# A nanobody against an AMP-binding protein

The starting design is a 125-residue nanobody that sits across several loops and helix ends of an AMP-binding protein from Streptomyces durhamensis. All structures and binding effects described here are inferred by computation rather than observed.

Target sequence, possibly a single domain of the protein: MFGGERVTFGELEERANRLARHLRGLGVDAGAVVGVCLDRGPGVLVAMLAAWKTGAAYVPVDPGLPGERRAYMLTDAGVTVLITESGVDAAEFGGRRVLLDADAEAIAGESAE

Starting nanobody: QVQLVESGGGVVQPGRSLRLSCAASGSISGIRFLGWYRQAPGKQRELVASIFVKRDIKNYADSVKGRFTISRDNSKNTMYLQMNSLKPEDTAVYYCYAQRRRRGRGLGRGVDNYWGQGTQVTVSS

Modelled complex:
């Protein structure tokens, strides 16, 4: 299902911990709204877990929707940080984006704890 | 229910400074995120600087880091954007933005978004 890649629960937890710490460093915690716009894969689960670990609300948006419509939906929902990736055309969302691929080095520098 | 009024825009030469103000009034308790957005002609509105209110965490777009400073004065319910070393690329309408937690019957979730009317900043010789 995850593109032929198998990911252990331990690996998901470590990745989610790193992402959650990155999000907290940006100011995300309870009361914030984190958007997720990713193609199907383990990144979706990592993003969901990371949002839960910060206490923030989780708002998924279908990457297949037109970019301006996605941006409107995210803004209307109150999303302040969007988790996405370079392959998703999310440039119309003018708020803060965290790109799982392009920001991987910064995220990897966080504690897995 | 929240009103945001921007001021301080104008026309300045490159290299100069401006300070924008955003005065908030109305039901301002529960505001949890504050920001300055800008929109240049033909471009999408983009976040320039923000404050996550609970922990006072400030963030900046890469294009303005080191030049712009967001701040607030809670006694005046006013947010500021100090813009130094202005460039022609900073020309845009600047909008104040606030997000407040929505209250509802049996539902404590959701947010209300509030935008100011915008103030023009033009950087040209």
């Amino acid at each position: 299902m995850f593109g032929g890649e198998r990911v252990t629960f331990g690996e998901l937890e470590e990745r989610a911990n790193r992402l959650a710490r990155h999000l907290r460093g940006l100011g995300v915690d309870a009361g914030a709204v984190v958007g997720v716009c990713l193609d199907r894969g383990p990144g979706v689960l990592v993003a969901m877990l990371a949002a839960w670990k910060t206490g923030a609300a989780y708002v998924p948006v279908d990457p297949g929707l037109p970019g301006e419509r996605r941006a409107y939906m995210l803004t209307d929902a109150g999303v302040t940080v969007l988790i996405t990736e370079s392959g998703v055309d999310a440039a119309e969302f003018g708020g803060r984006r965290v790109l799982l691929d392009a920001d991987a080095e910064a995220i990897a520098g966080e504690s897995a704890e | 229910q929240v009103q945001l009024v921007e001021s301080g825009g104008g026309v300045v030469q490159p290299g100069r400074s401006l300070r924008l103000s955003c005065a908030a009034s109305g039901s301002i308790s529960g505001i949890r995120f504050l920001g300055w957005y800008r929109q240049a002609p033909g471009k999408q509105r983009e976040l320039v600087a923000s404050i996550f209110v609970k922990r006072d965490i400030k963030n900046y777009a890469d294009s303005v880091k080191g030049r712009f400073t967001i701040s607030r004065d809670n006694s005046k319910n006013t947010m500021y954007l100090q813009m130094n070393s202005l460039k022609p690329e900073d020309t845009a309408v600047y909008y104040c933005y606030a997000q407040r937690r929505r209250r509802g019957r049996g539902l404590g979730r959701g947010v209300d978004n509030y935008w100011g009317q915008g103030t023009q900043v033009t950087v040209s010789s």

Numbering runs sequentially along each chain. Of the nanobody's three binding loops, CDR1 sets Arg32 against target Gly31 and Phe33 against target Thr80. CDR2 covers the target stretch from Arg24 to Asp29 with Phe52, Arg55, Ile57 and Asn59. CDR3 meets the stretch from Thr75 to Gly78 through Gln99, Val111 and Asn113. In the framework, Gln44 rests on target Glu92, and Leu47 pairs its backbone with that of target Gly94.

Each candidate is made from the working design, the best so far, and its mutations are carried forward only if it ranks higher.

## The loops facing target Gly78 and Gly27

The first candidate changes binder Gln99 to Asn. The glutamine lies against target Gly78 and hydrogen-bonds to its backbone. In silico, affinity falls far below that of the working design. No reliable pose emerges. Asparagine keeps the amide but is one methylene shorter, so it may fail to reach the backbone.

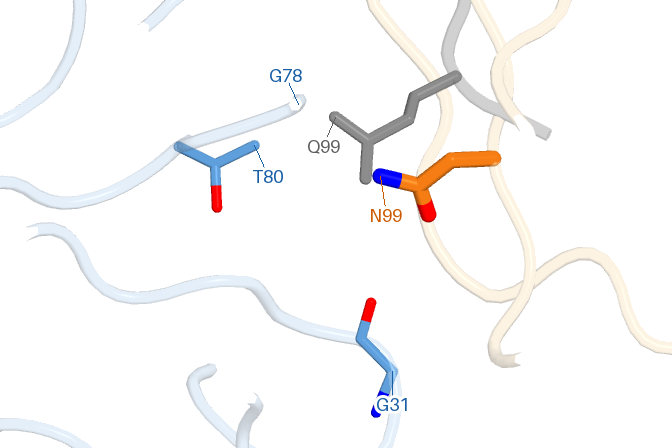
Gln99 to Asn, with the old side chain in gray, the new one in orange, and target Gly31, Gly78 and Thr80 in blue. Dashes in these pictures mark polar contacts in a single prediction; the text counts only contacts that most of the models share.

Next come Ile28 to Thr, Lys54 to Arg, Lys58 to Pro and Arg105 to Gly. Lys54 grazes target Asp29, while the others have no lasting contact. With these mutations, the complex is predicted to form far less readily, and its geometry is uncertain. Proline could distort the backbone between binder Ile57 and Asn59, but its effect is not isolated.

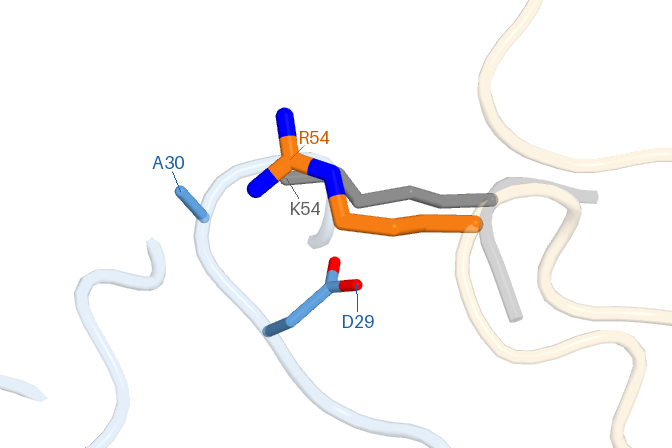
Lys54 to Arg beside target Asp29 and Ala30.

Ile57 to Leu alters a CDR2 residue resting on target Gly27. Modelling suggests that this greatly hinders recognition, and it cannot place the binder with confidence. Since the two residues are isomers, the position of the side-chain branch probably matters here.

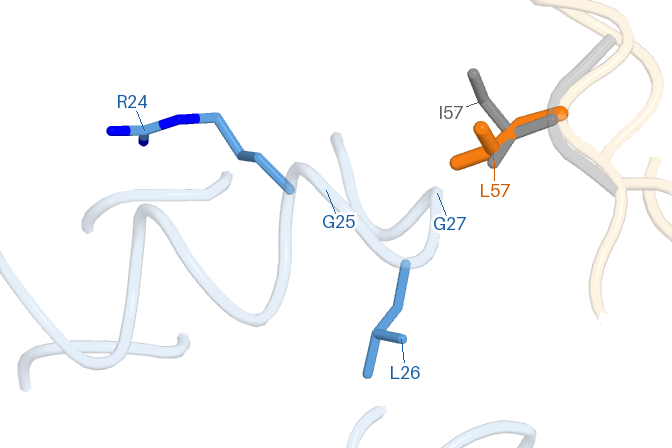
Ile57 to Leu, laid onto the earlier pose, with target Arg24 through Gly27.

Val111 to Ile enlarges a CDR3 residue that lies against target Gly78. Computed affinity declines sharply. The isoleucine keeps that contact and also reaches target Val33, so the contacts do not explain the loss.

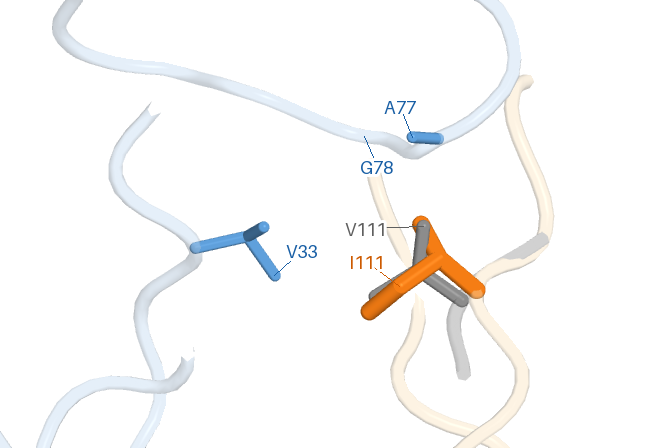
Val111 to Ile with target Val33, Ala77 and Gly78.

Another candidate combines Arg55 to Leu, Asn59 to Met, Arg101 to Tyr and Val111 to Tyr. Arg55 bonds to the backbone of target Arg24 and Val28 and forms a salt bridge with Asp29. Asn59 bonds to the backbone of target Leu26, Arg101 brushes Gly31, and Val111 meets Gly78. The complex is expected to form much less readily, and no dependable pose is found. Lost polar bonds and added bulk are both plausible causes.

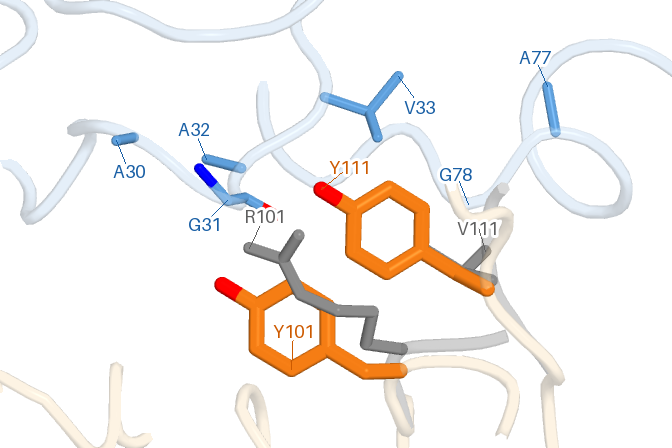
Val111 to Tyr and Arg101 to Tyr, laid onto the earlier pose, near target Ala30 through Val33, Ala77 and Gly78.

Val111 to Arg puts a long, charged side chain where valine touches target Gly78. The model indicates severely impaired recognition, with no settled placement. This largely nonpolar patch probably offers little compensation for burying a charge.

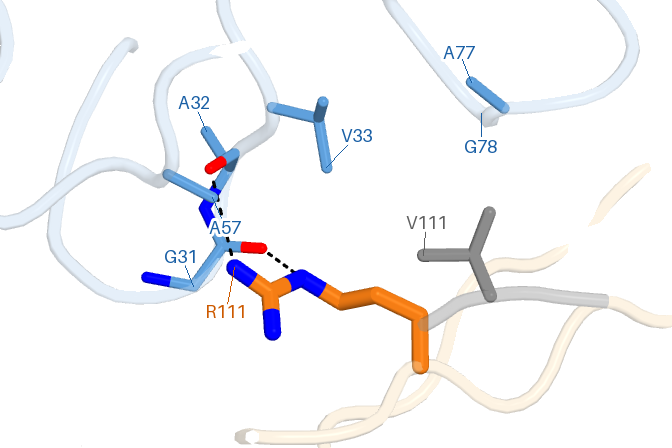
Val111 to Arg among target Gly31, Val33, Ala57 and Gly78.

Val111 to Leu keeps the residue facing target Gly78 hydrophobic but moves its branch outward. In silico, affinity drops steeply, and the pose is unresolved. Isoleucine, arginine and leucine are all larger than valine, which suggests that room is limited.

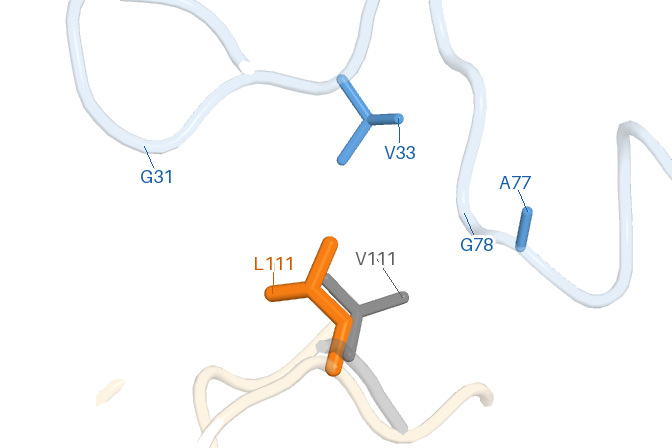
Val111 to Leu, laid onto the earlier pose, with target Gly31, Val33, Ala77 and Gly78.

## The helix end at target Thr75 and the loop at Gly31

Lys54 to Arg, Arg55 to Gly, Val111 to Ile and Asn113 to Gln arrive together. Lys54 skims target Asp29, Arg55 engages Arg24, Val28 and Asp29, and Val111 touches Gly78. Asn113 hydrogen-bonds to the backbone of target Thr75 and Asp76. The complex is predicted to form far less readily, and no trustworthy structure results. Ile111 is already unfavorable alone, and removing the Arg55 side chain may add to the cost.

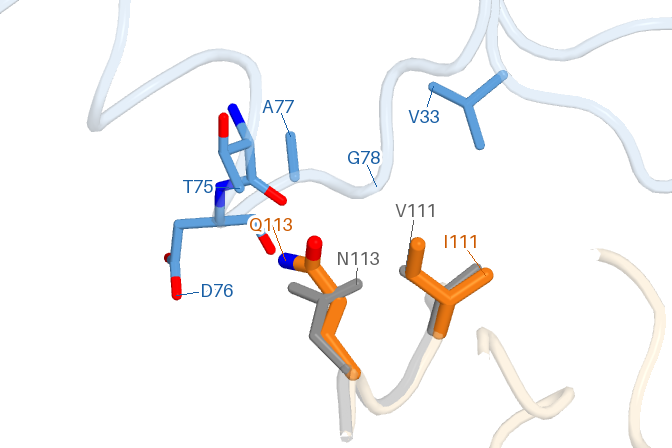
Asn113 to Gln and Val111 to Ile, laid onto the earlier pose, with target Val33 and Thr75 through Gly78.

Asn113 to Gln, taken alone, lengthens the amide that bonds to target Thr75 and Asp76. Modelling suggests that it enhances recognition, and Gln113 enters the working design. The glutamine keeps both backbone partners. Elsewhere, binder Arg32 loses its bond to target Gly31, and Arg55 loses its bond to Val28 and its salt bridge with Asp29. Longer reach may let the nanobody sit more comfortably, although the contacts alone do not account for the gain.

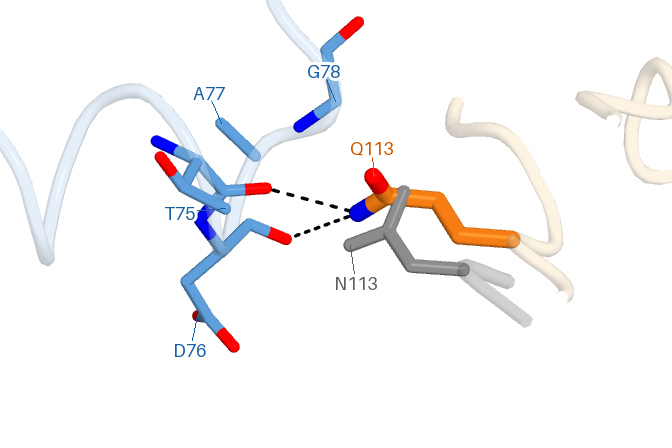
Asn113 to Gln beside target Thr75 through Gly78.

Arg32 to Asn shortens a CDR1 residue that now forms a salt bridge with target Asp29. Computed affinity improves, and Asn32 is carried forward. The asparagine lies against target Gly31 and hydrogen-bonds to its backbone. Glycine leaves the main chain accessible, and a short amide may engage it with less loss of freedom than a flexible arginine.

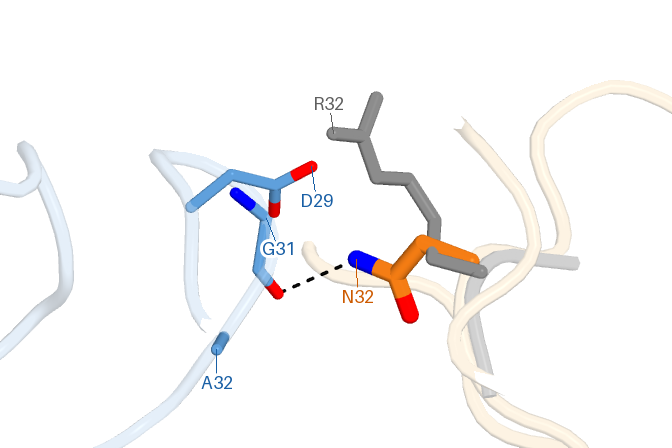
Arg32 to Asn with target Asp29, Gly31 and Ala32.

## CDR2 around target Leu26

Asn59 to Asp places a negative charge on a residue that hydrogen-bonds to target Arg96 and to the backbone of target Leu26. The complex is expected to form much less readily. In a different pose, the aspartate touches Leu26 and forms a salt bridge with Arg96. A carboxylate cannot donate a hydrogen bond to a backbone carbonyl, and the new ion pair apparently does not compensate.

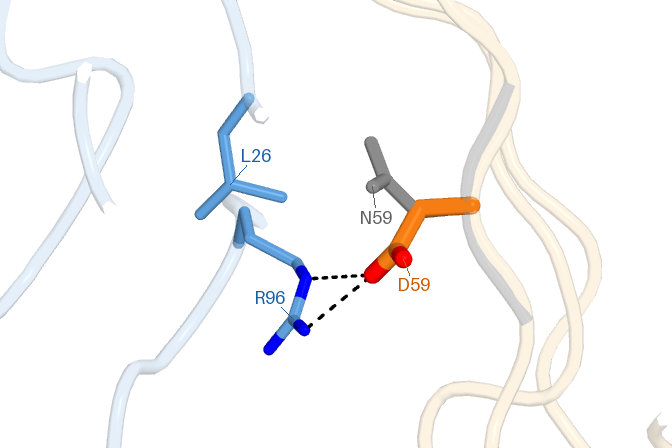
Asn59 to Asp with target Leu26 and Arg96, the old binder laid onto the new pose.

The next candidate carries Phe52 to Arg, Lys54 to Arg, Ile57 to Asn and Gln99 to Thr. Phe52 covers target Leu26, Gly27, Val28 and Thr80, and Ile57 shares Leu26 and Gly27. Lys54 grazes target Asp29, while Gln99 bonds to Gly78. The model points to much poorer recognition and yields no convincing pose. Making two hydrophobic contacts polar could be responsible, as could shortening residue 99.

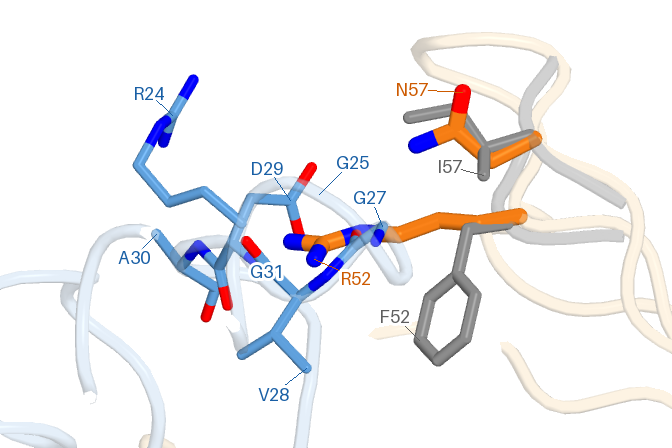
Phe52 to Arg and Ile57 to Asn, laid onto the earlier pose, near target Arg24, Gly25 and Gly27 through Gly31.

## The base of CDR3

Gln113 to His substitutes a ring for the amide bonded to target Thr75 and Asp76. In silico, affinity is on par with the working design, which keeps glutamine. Histidine preserves both backbone bonds and leans on Asp76. Binder Val111 gains packing against target Gly78, while Asn32 loses its packing against Gly31. Either side chain seems able to serve this helix end.

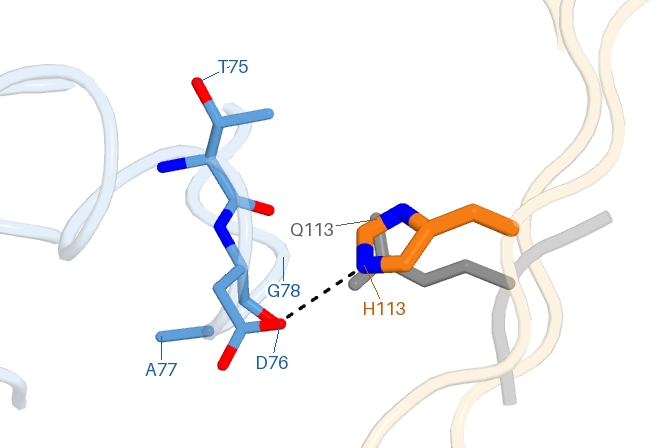
Gln113 to His beside target Thr75 through Gly78.

Tyr97 to Thr removes a binder ring that only skims target Gly78. The complex is predicted to form far less readily, with no well-defined arrangement. So slight a contact does not explain the result, but the tyrosine may support neighboring binder residues.

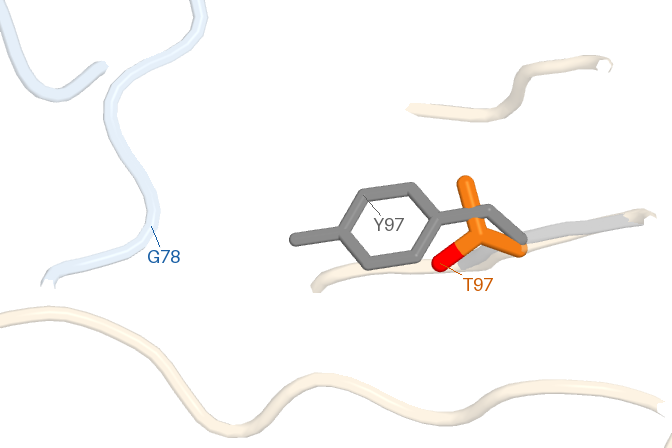
Tyr97 to Thr, laid onto the earlier pose, near target Gly78.

Tyr97 to Phe keeps that ring near target Gly78 and removes only the hydroxyl. Modelling suggests that recognition suffers greatly, and the placement is again uncertain. Both replacements lose the phenolic hydroxyl, so it may have a structural role that the target contacts do not reveal.

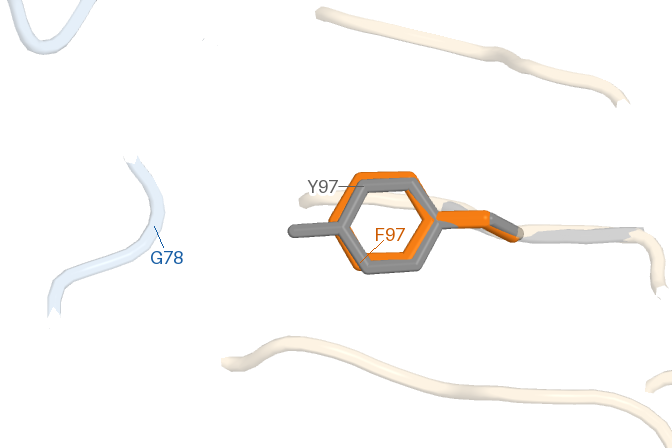
Tyr97 to Phe, laid onto the earlier pose, near target Gly78.

Asn32 to Arg is then joined by Arg100 to Lys, Val111 to Ile and Gln113 to His. Asn32 bonds to target Gly31, and Arg100 has no stable partner. Val111 lightly touches target Val33, Ala77 and Gly78, while Gln113 bonds to Thr75 and Asp76. Computed affinity falls sharply, and no reliable pose appears. The earlier single mutations cast suspicion on Arg32 and Ile111, though their shares cannot be separated.

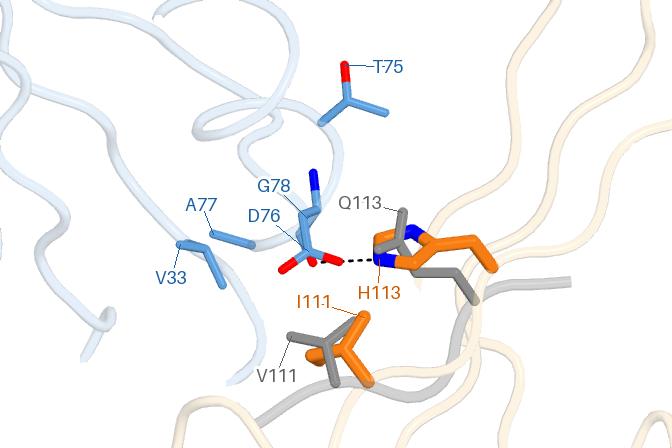
Gln113 to His and Val111 to Ile with target Val33 and Thr75 through Gly78.

## The loops and the framework face

Another candidate makes the binder mutations Ser29 to Asp, Phe52 to Ile, Arg101 to Pro and Gly108 to Ser. Ser29 and Gly108 have no persistent contact. Phe52 covers target Leu26 through Val28 and Thr80, while Arg101 now bonds to the backbone of target Ala30 and lies against Gly31 and Ala57. The complex is predicted to form more readily, and all four mutations join the working design.

The pose shifts. Ile52 only brushes target Leu26, Gly27, Val81 and Arg96, Pro101 rests on Gly31, and binder Asp29 and Ser108 remain without steady partners. In the framework, Tyr37 gains contact with target Thr75, and Lys43 meets Glu68 in a salt bridge. Binder Asn32, Gln44 and Leu47 lose their packing against target Gly31, Glu92 and Gly95, respectively. A smaller residue 52 and a stiffer CDR3 may permit this new seating, but no single mutation can be credited.

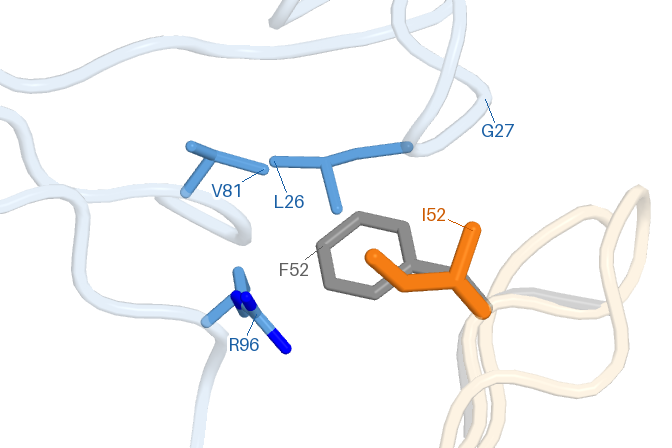
Phe52 to Ile with target Leu26, Gly27, Val81 and Arg96, the old binder laid onto the new pose.

Ile52 to Phe follows, together with Ile57 to Val, Arg100 to Lys and Val111 to Ile. Ile52 makes the light contacts just described, Ile57 rests on target Leu26, Arg100 has no steady partner, and Val111 meets target Val33. The model suggests that the combination hinders recognition. Phe52 presses against target Leu26, Gly27, Thr80 and Val81, Val57 and Ile111 keep their partners, and Lys100 finds none. Binder Leu47, Arg55 and Asn59 gain contacts, but Lys43 loses its hold on target Glu68, and Gln44 loses its backbone bond to the same residue. Closer loop packing may come at the framework's expense.

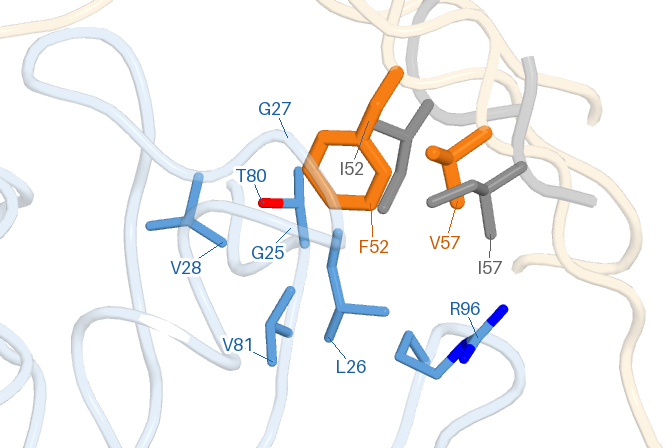
Ile52 to Phe and Ile57 to Val with target Leu26, Gly27, Thr80, Val81 and Arg96.

A further candidate combines Asn59 to Tyr, Pro101 to Met, Val111 to Ile and Gln113 to Asn. Asn59 lies against target Gly95 and Arg96, Pro101 against Gly31 and Val111 against Val33, while Gln113 bonds to the backbone of Thr75. In silico, affinity declines steeply, and the binder cannot be reliably placed. Ile111 and Asn113 are each disfavored in earlier single comparisons, and the other mutations may also contribute.

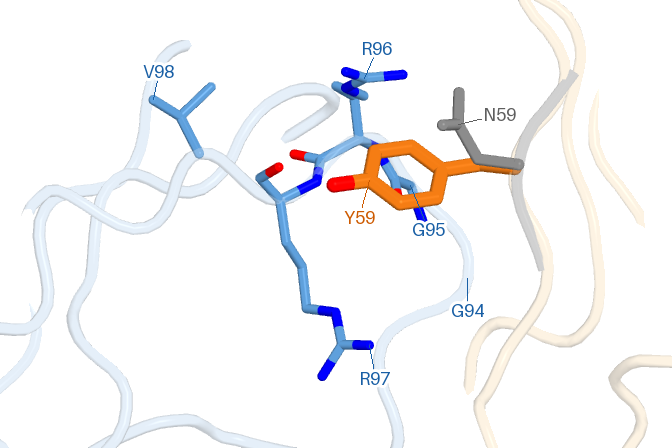
Asn59 to Tyr, laid onto the earlier pose, beside target Gly94 through Val98.

## The interface as a whole

The best design carries Ser29 to Asp, Arg32 to Asn, Phe52 to Ile, Arg101 to Pro, Gly108 to Ser and Asn113 to Gln. Its predicted binding is far better than that of the starting design, and its interface is modelled with confidence.

Final nanobody: QVQLVESGGGVVQPGRSLRLSCAASGSIDGINFLGWYRQAPGKQRELVASIIVKRDIKNYADSVKGRFTISRDNSKNTMYLQMNSLKPEDTAVYYCYAQRPRRGRGLSRGVDQYWGQGTQVTVSS

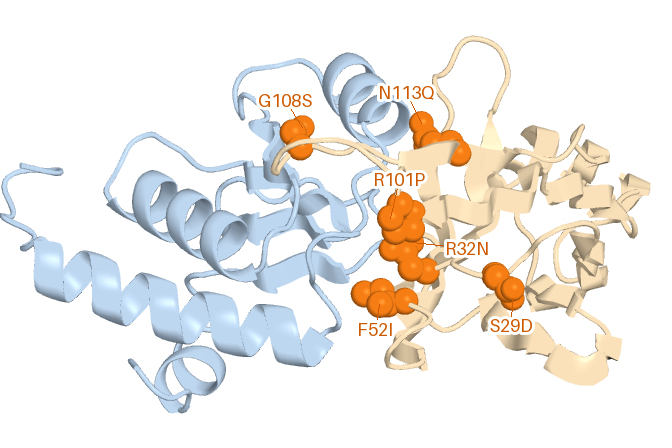
The whole final complex, with the target in pale blue, the binder in pale orange and side chains that differ from the start as orange spheres.

The predictions favor a binder that meets the target's exposed backbone with neutral polar side chains of suitable length: Asn32 at target Gly31, Gln99 at Gly78, and Gln113 at Thr75, where histidine does about as well. They also favor compact nonpolar contacts, with Ile57 on target Leu26 and Val111 on Val33. Ile52 and Pro101 are supported only as part of a group.

In the preferred pose, the framework carries much of the interface. Binder Lys43 and Gln44 engage target Glu68, Tyr37 and Trp115 meet Thr75, Leu47 and Ser50 bond to Gly94, and Asp62 pairs with Arg97. Binder Glu46 lies near target Glu68 and Glu92, a possible repulsion that remains untested.

The predictions argue against enlarging binder Val111, shortening Gln99, replacing Tyr97, or placing leucine at 57 or aspartate at 59. On this glycine-rich surface, they favor side chains whose reach and shape fit the backbone, and an added contact or salt bridge does not by itself make a better design.